# Exploring a minibinder for prefoldin subunit 1

The target is prefoldin subunit 1 from Micromonas: MAASEESDAMKQFKELQSKYIETTQRNKRLKDIVLKSKQDIHRAALTGTELSNLPEDIPCYEPVGRSFIREPVATIMSKLQDTVKKAGEEIEKAEGQSVHLQKVLNETETNIRELLAANPGLQEELMKNGYVQ

The starting minibinder is: SLREAIARLLEEYRRLKESGASQEALQRVLDELAQKLIVVMFVDRPPGMSEEDFERLLQAAREARQVIQDAEEEAEESQ

Computed backbone of the complex, before any changes:
Amino acid sequence: MAASEESDAMKQFKELQSKYIETTQRNKRLKDIVLKSKQDIHRAALTGTELSNLPEDIPCYEPVGRSFIREPVATIMSKLQDTVKKAGEEIEKAEGQSVHLQKVLNETETNIRELLAANPGLQEELMKNGYVQ
Amino acid sequence: SLREAIARLLEEYRRLKESGASQEALQRVLDELAQKLIVVMFVDRPPGMSEEDFERLLQAAREARQVIQDAEEEAEESQ
Repeated sequence: MAASEESDAMKQFKELQSKYIETTQRNKRLKDIVLKSKQDIHRAALTGTELSNLPEDIPCYEPVGRSFIREPVATIMSKLQDTVKKAGEEIEKAEGQSVHLQKVLNETETNIRELLAANPGLQEELMKNGYVQ
Repeated sequence: SLREAIARLLEEYRRLKESGASQEALQRVLDELAQKLIVVMFVDRPPGMSEEDFERLLQAAREARQVIQDAEEEAEESQ
């Protein structure tokens, strides 16, 4: 069935194309979160190693806004451990979501290939037209 | 043709960037390039197209991919 407008196959392709682009962008954001969280863990580990070499009574300062507050080493170590735990949870969550999104991308890719194989006129139209939108 | 559309979009992006166009205008061109790249990713060489013409399409797509990657890196640097 041909309409005076866009064919059903072209509508389906545009939907799959949009889904592919959107899913790719979401997956990229998740990978950025994982990278940043891994950097947070790395920094926390370096700081914790340095603090573990200091006497427990040595004054330490941490930023609070534009200022610093003196904290016991044990409190700073506890905060570092909490940071590592939270970053690890964020990584696990983001990686789980990324695995799911990769499955969606693979399915979308398969659907695009099947759509093109079933509709040779669609491929010809896509190659001929540069889309005026 | 698809190659010609990609070439026009690449030229438009360059022109807009050199003229200091808004980020919104630049992003609209990048979005159109991304849409064209999805097409190139999944099409086979048509029977009526020479290998030379198809290779020209693939080259334009590679350039478009690089332009998008460079734009993403610039955005990350400004964060």

Every structure and outcome here is a computed prediction, and none has been measured in an experiment.

## Helix 2 and the loop after it

The binder's loop residue V43 rests against target Q123 and M127. Which binds more strongly, V43L or the starting design, our first template? The template does, by prediction. Leucine reaches the same residues, so the contacts don't explain the drop, though its longer shape may fit less well.

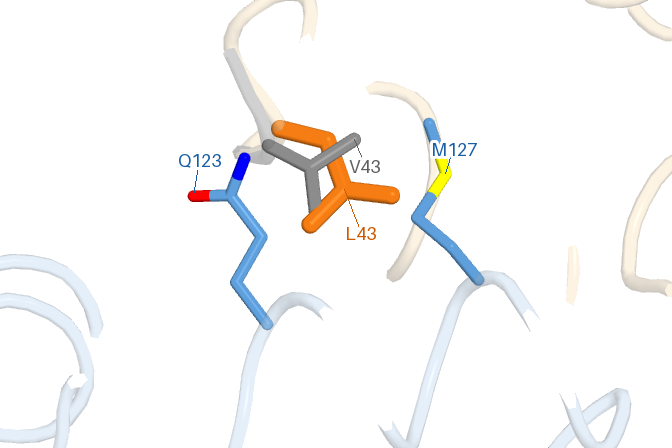
V43L beside target Q123 and M127, with the old side chain in gray, the new one in orange and target residues in blue. The close-ups each come from a single predicted structure, whose polar contacts are dashed; the description keeps to bonds found in a majority of the models.

On binder helix 2, I38 meets target Q17, Y20 and I21, while V39 meets target F13 and L126. What does I38M/V39F do to affinity? Predicted affinity falls sharply, and no reliable bound arrangement emerges. Crowding is plausible, but either mutation could be responsible.

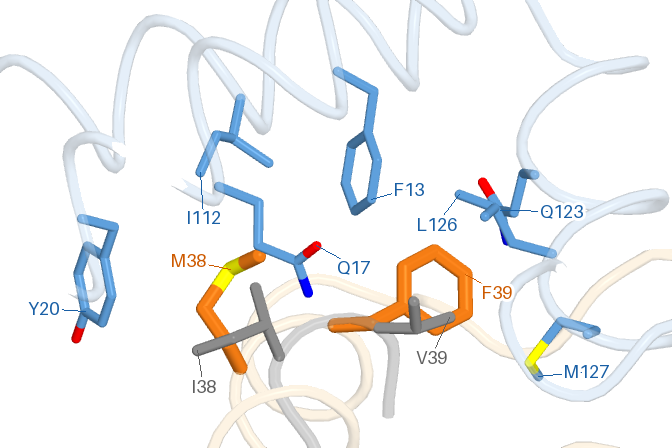
I38M/V39F among target F13, Q17, Y20 and L126.

Binder F42 lies against target E109, I112 and R113. Binder E76, on helix 3, forms a salt bridge with target K28, close to the like-charged D32. Does F42L/E76W bind better? No, it is predicted to bind far worse, and its placement becomes uncertain. Losing the broad ring at position 42 may matter, although the tryptophan could also contribute.

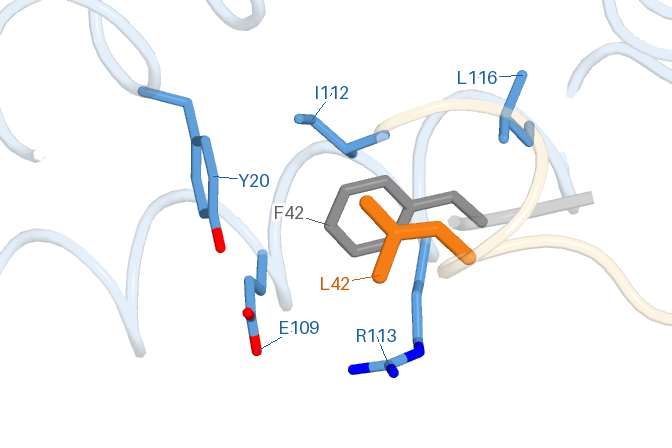
F42L beside target E109, I112 and R113.

Could F42H/V43Y boost binding, by replacing the ring against target E109, I112 and R113 and the valine against target Q123 and M127? No, expected binding drops steeply, with no convincing docked position. A more polar histidine and a much bulkier tyrosine may both disturb close nonpolar packing.

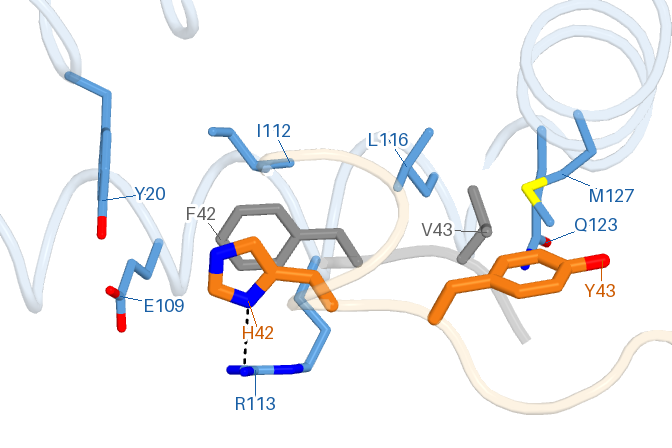
F42H/V43Y near target I112, R113, Q123 and M127.

## Along the target's helices

E76N removes the binder charge that pairs with target K28 and sits near D32. Is it true that this impairs recognition? No, predicted recognition holds steady, and the template stays. N76 makes no lasting target contact. Perhaps the lost attraction and the relieved repulsion roughly cancel.

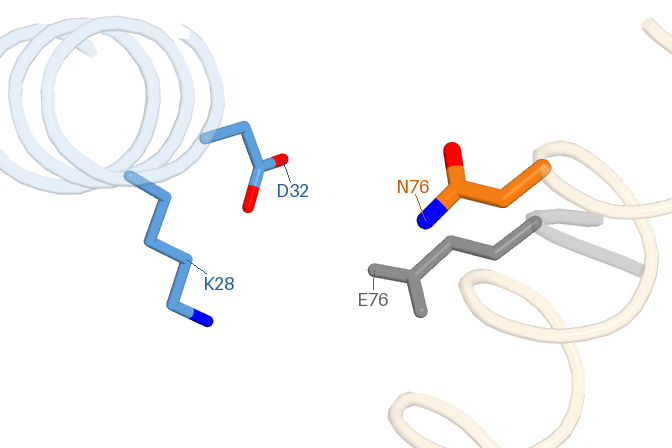
E76N beside target K28 and D32.

A34, on binder helix 2, only grazes target I21. Which binds more strongly, A34R or the template? The variant is predicted to be stronger and becomes the template. R34 now packs against I21, suggesting that the carbon chain of arginine spans a gap that alanine cannot fill.

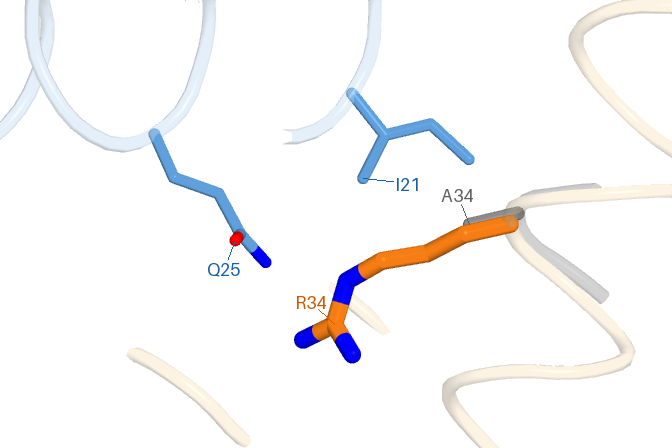
A34R beside target I21 and Q25.

L2, on binder helix 1, touches target M127, and their backbones share a hydrogen bond. How does L2I affect affinity? There is no discernible predicted effect, so leucine stays. I2 keeps these interactions and also reaches target G130. Elsewhere, binder D44 loses its hydrogen bond to target Q123 and binder M49 leaves M127, possibly offsetting the gain.

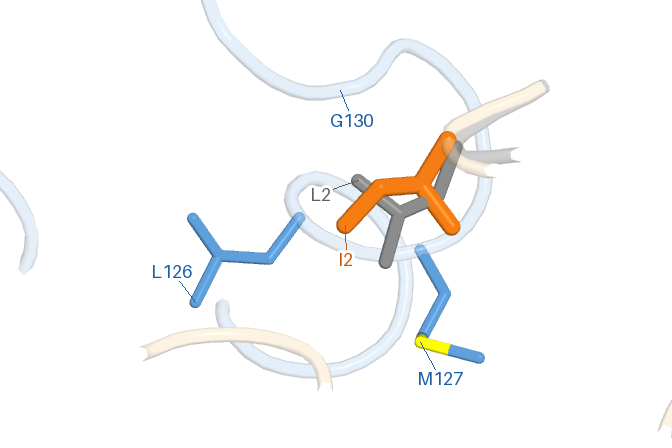
L2I beside target L126, M127 and G130.

Binder M41 leans on target Y20, and the backbone of binder D44 hydrogen-bonds to target Q123. Does M41K/D44R bind better? Yes, predicted binding rises, and both mutations join A34R in the template.

K41 and R44 preserve the old contacts. Binder A5 and K36 now touch target G130 and Y131, respectively, and binder F54 replaces L57 against target M127. This repacking may help, as may the added positive charge near target E109, but neither mutation can be credited alone.

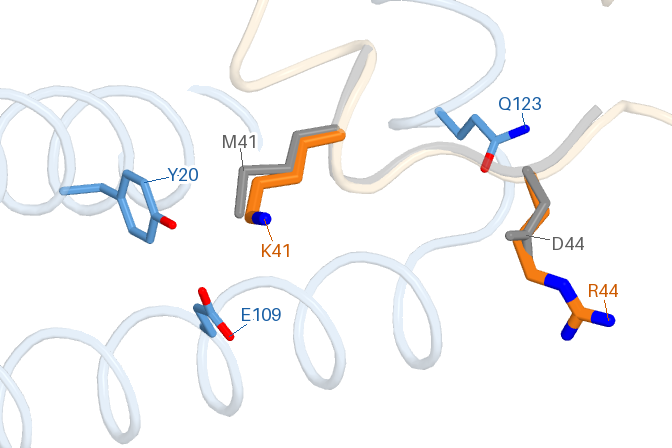
M41K/D44R near target Y20, E109 and Q123.

## The flanking helices and the center

Binder L10 and S78, on helices 1 and 3, have no persistent contact with the target. Could L10I/S78A boost binding? No, modelled binding stays level, and the pair is set aside. Neither new residue engages the target, which probably explains the result. Binder K36 loses its contact with target Y131 at no evident cost.

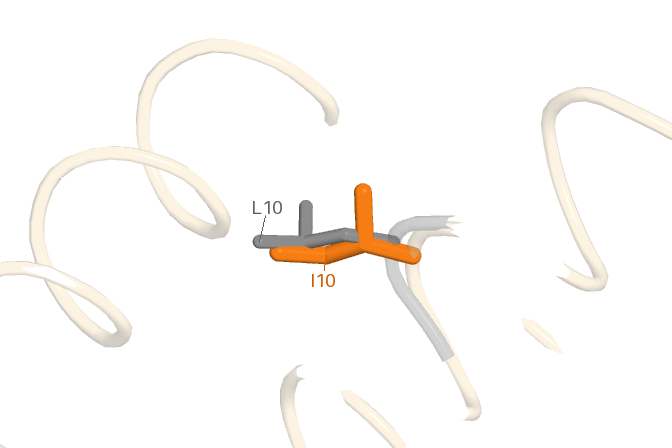
L10I, with no target residue close enough to be drawn.

I38V/E76K shortens the binder side chain against target Q17, Y20 and I21, and reverses the charge beside target K28 and D32. Would that impair recognition? No, predicted recognition improves, and the template takes both mutations.

V38 keeps the same partners. K76 forms a salt bridge with D32, while binder E72 goes from simply touching K28 to forming a salt bridge with it. Better charge matching, an easier fit for valine, or both could explain the gain.

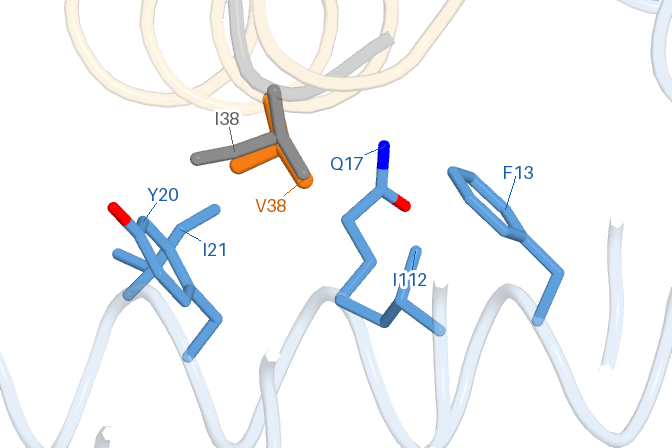
I38V among target Q17, Y20 and I21.

Binder V43 still sits against target Q123 and M127. Which binds more strongly, V43D or the template? The template, by a wide predicted margin. D43 touches M127 but loses Q123, and tucking a charged group into this spot is probably costly. With leucine also faring worse, the site seems to prefer something both compact and nonpolar.

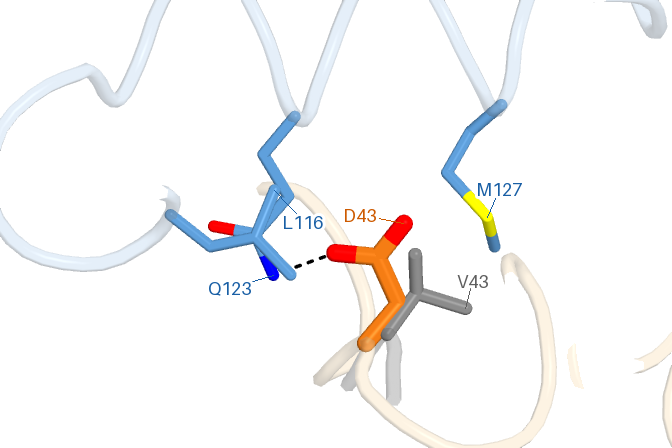
V43D beside target L116, Q123 and M127.

Binder F42 now contacts target Y20 as well as E109, I112 and R113, with its neighbor V43 against target Q123 and M127. What is the effect of F42D/V43I? Computed affinity plunges, and the binder cannot be placed with confidence. Aspartate removes the ring and puts negative charge near E109, a likely penalty, though the isoleucine's share is unknown.

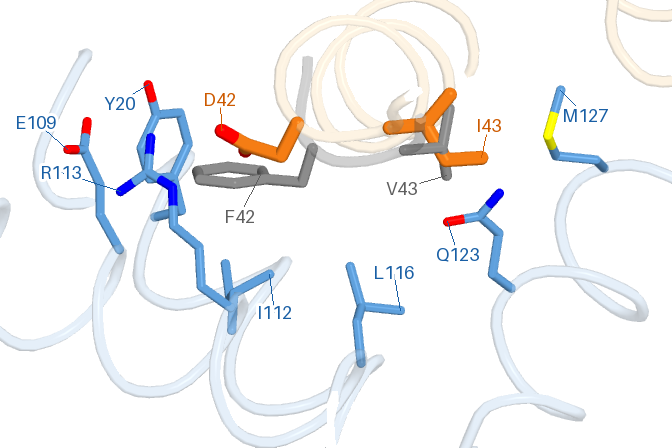
F42D/V43I laid onto the earlier design's pose, near target Y20, E109, I112, R113, Q123 and M127.

Binder V38 nestles against target Q17, Y20 and I21. Does V38P improve binding? No, predicted binding is far weaker, with no trustworthy bound structure. Proline lacks the backbone hydrogen that a helix uses for bonding, so it probably distorts helix 2.

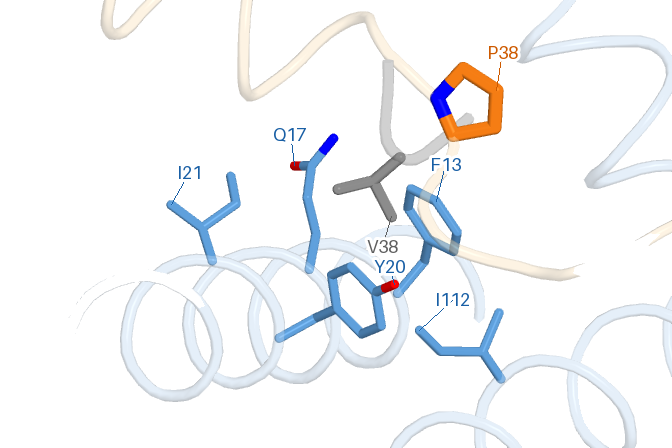
V38P laid onto the earlier design's pose, near target Q17, Y20 and I21.

## Around target M127

Binder L2 and loop residue P46 both touch target M127, with L2 also bonded to it backbone to backbone. Could L2T/P46I strengthen binding? No, it is expected to weaken it.

T2 keeps those interactions and adds hydrogen bonds to the backbone of target L126 and M127. I46 reaches target Q123, E124 and M127, and binder L57 returns to M127. These added contacts don't explain the decline. Losing leucine's nonpolar bulk or proline's rigidity might outweigh them.

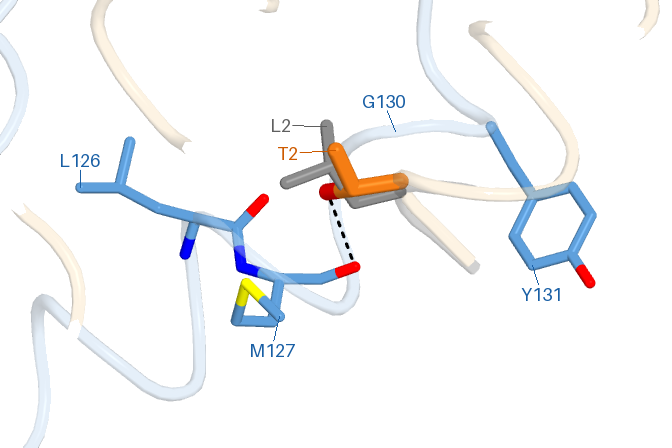
L2T near target L126, M127, G130 and Y131.

Binder A5 just brushes target Y131, and binder E72 has its salt bridge with target K28. Is it true that A5P/E72D impairs recognition? No, predicted recognition is about the same, and the template stands. P5 settles against target G130 and Y131, while D72 touches K28 without the bridge. Target M127 loses its backbone bond to binder L2 and its contact with binder M49. The gains and losses may balance.

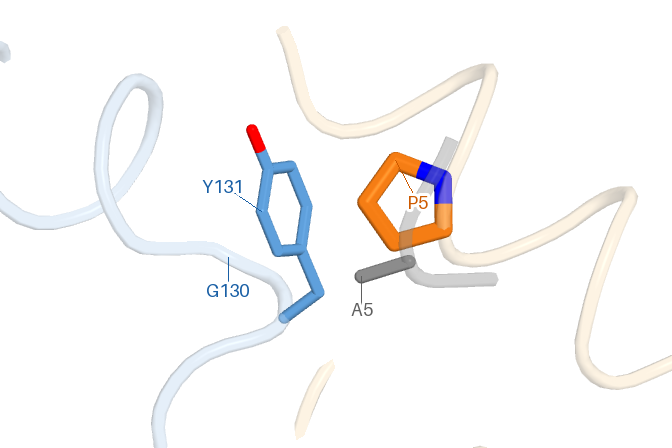
A5P beside target G130 and Y131.

Binder loop residue M49 rests on target M127. Which binds more strongly, M49Y or the template? They look equivalent in the prediction, so methionine stays. Tyrosine makes the same contact, suggesting that either large side chain can serve here.

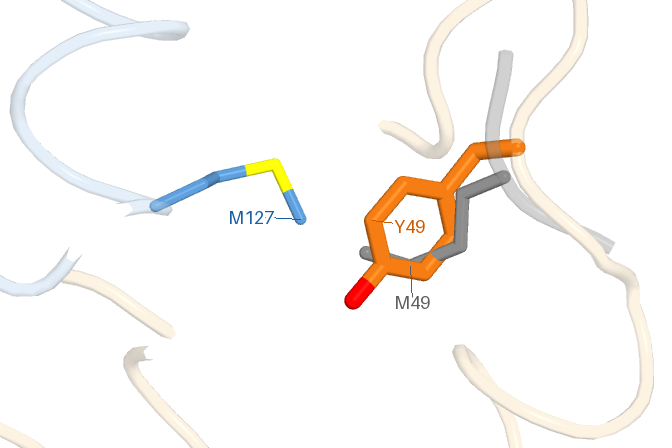
M49Y beside target M127.

## The charged patch facing helix 3

Binder K76 forms a salt bridge with target D32. What does K76Q do to affinity? Predicted affinity hardly moves, and lysine stays. Q76 only skims D32, so that bridge seems to contribute little, in keeping with the earlier tolerance for asparagine.

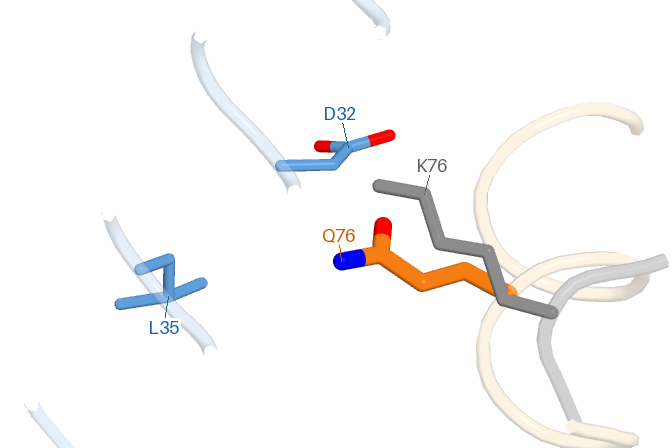
K76Q beside target D32 and L35.

Binder V38 contacts target Q17, Y20 and I21, and binder E72 pairs with target K28. Does V38I/E72L bind better? No, it is predicted to bind worse. I38 has the same partners and binder V39 gains contact with target Y131, but L72 scarcely reaches K28. The cost could come from the lost salt bridge, the extra bulk at position 38, or both.

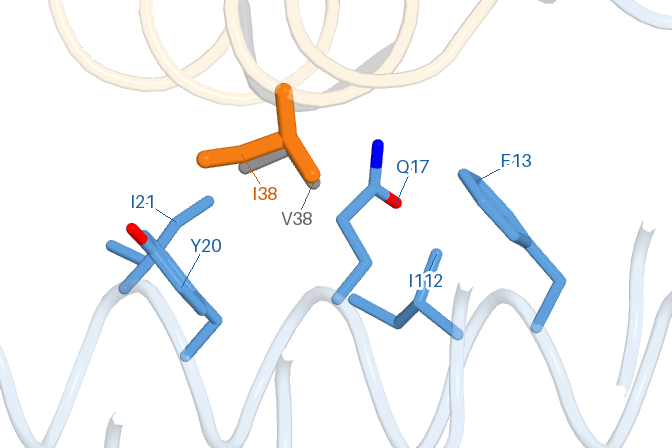
V38I among target Q17, Y20 and I21.

## What the target wants

The best design overall carries A34R/I38V/M41K/D44R/E76K. It is predicted to bind far better than the start, with a confidently modelled interface.

Its sequence is: SLREAIARLLEEYRRLKESGASQEALQRVLDELRQKLVVVKFVRRPPGMSEEDFERLLQAAREARQVIQDAEEEAKESQ

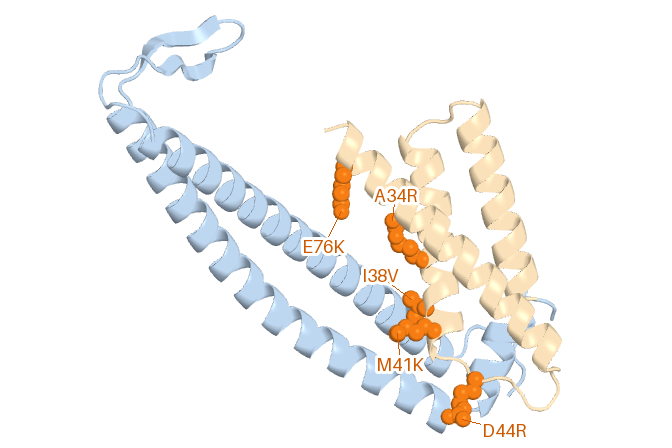
The final complex, with the target in pale blue, the binder in pale orange and side chains that differ from the start as orange spheres.

The predictions favor an interface carried by binder helix 2 and the following loop. They favor valine at 38 against target Q17, Y20 and I21, and a compact, nonpolar V43 against target Q123 and M127. They also support keeping binder V39 against target F13 and L126, and the aromatic binder F42 against target Y20, E109, I112 and R113, although neither is ever changed alone.

Around that center, a long side chain at binder position 34, arginine here, helps, apparently by reaching target I21. Binder K41 and R44 are favored as a pair. An acidic binder E72 facing target K28 is worth keeping, though its role is not isolated. Binder position 76 accepts several polar residues, 2 takes leucine or isoleucine, and 49 takes methionine or tyrosine.

In the binder, the predictions argue against proline at 38, leucine or aspartate at 43, and the combinations that enlarge V39, replace F42 or change L2 and P46 together.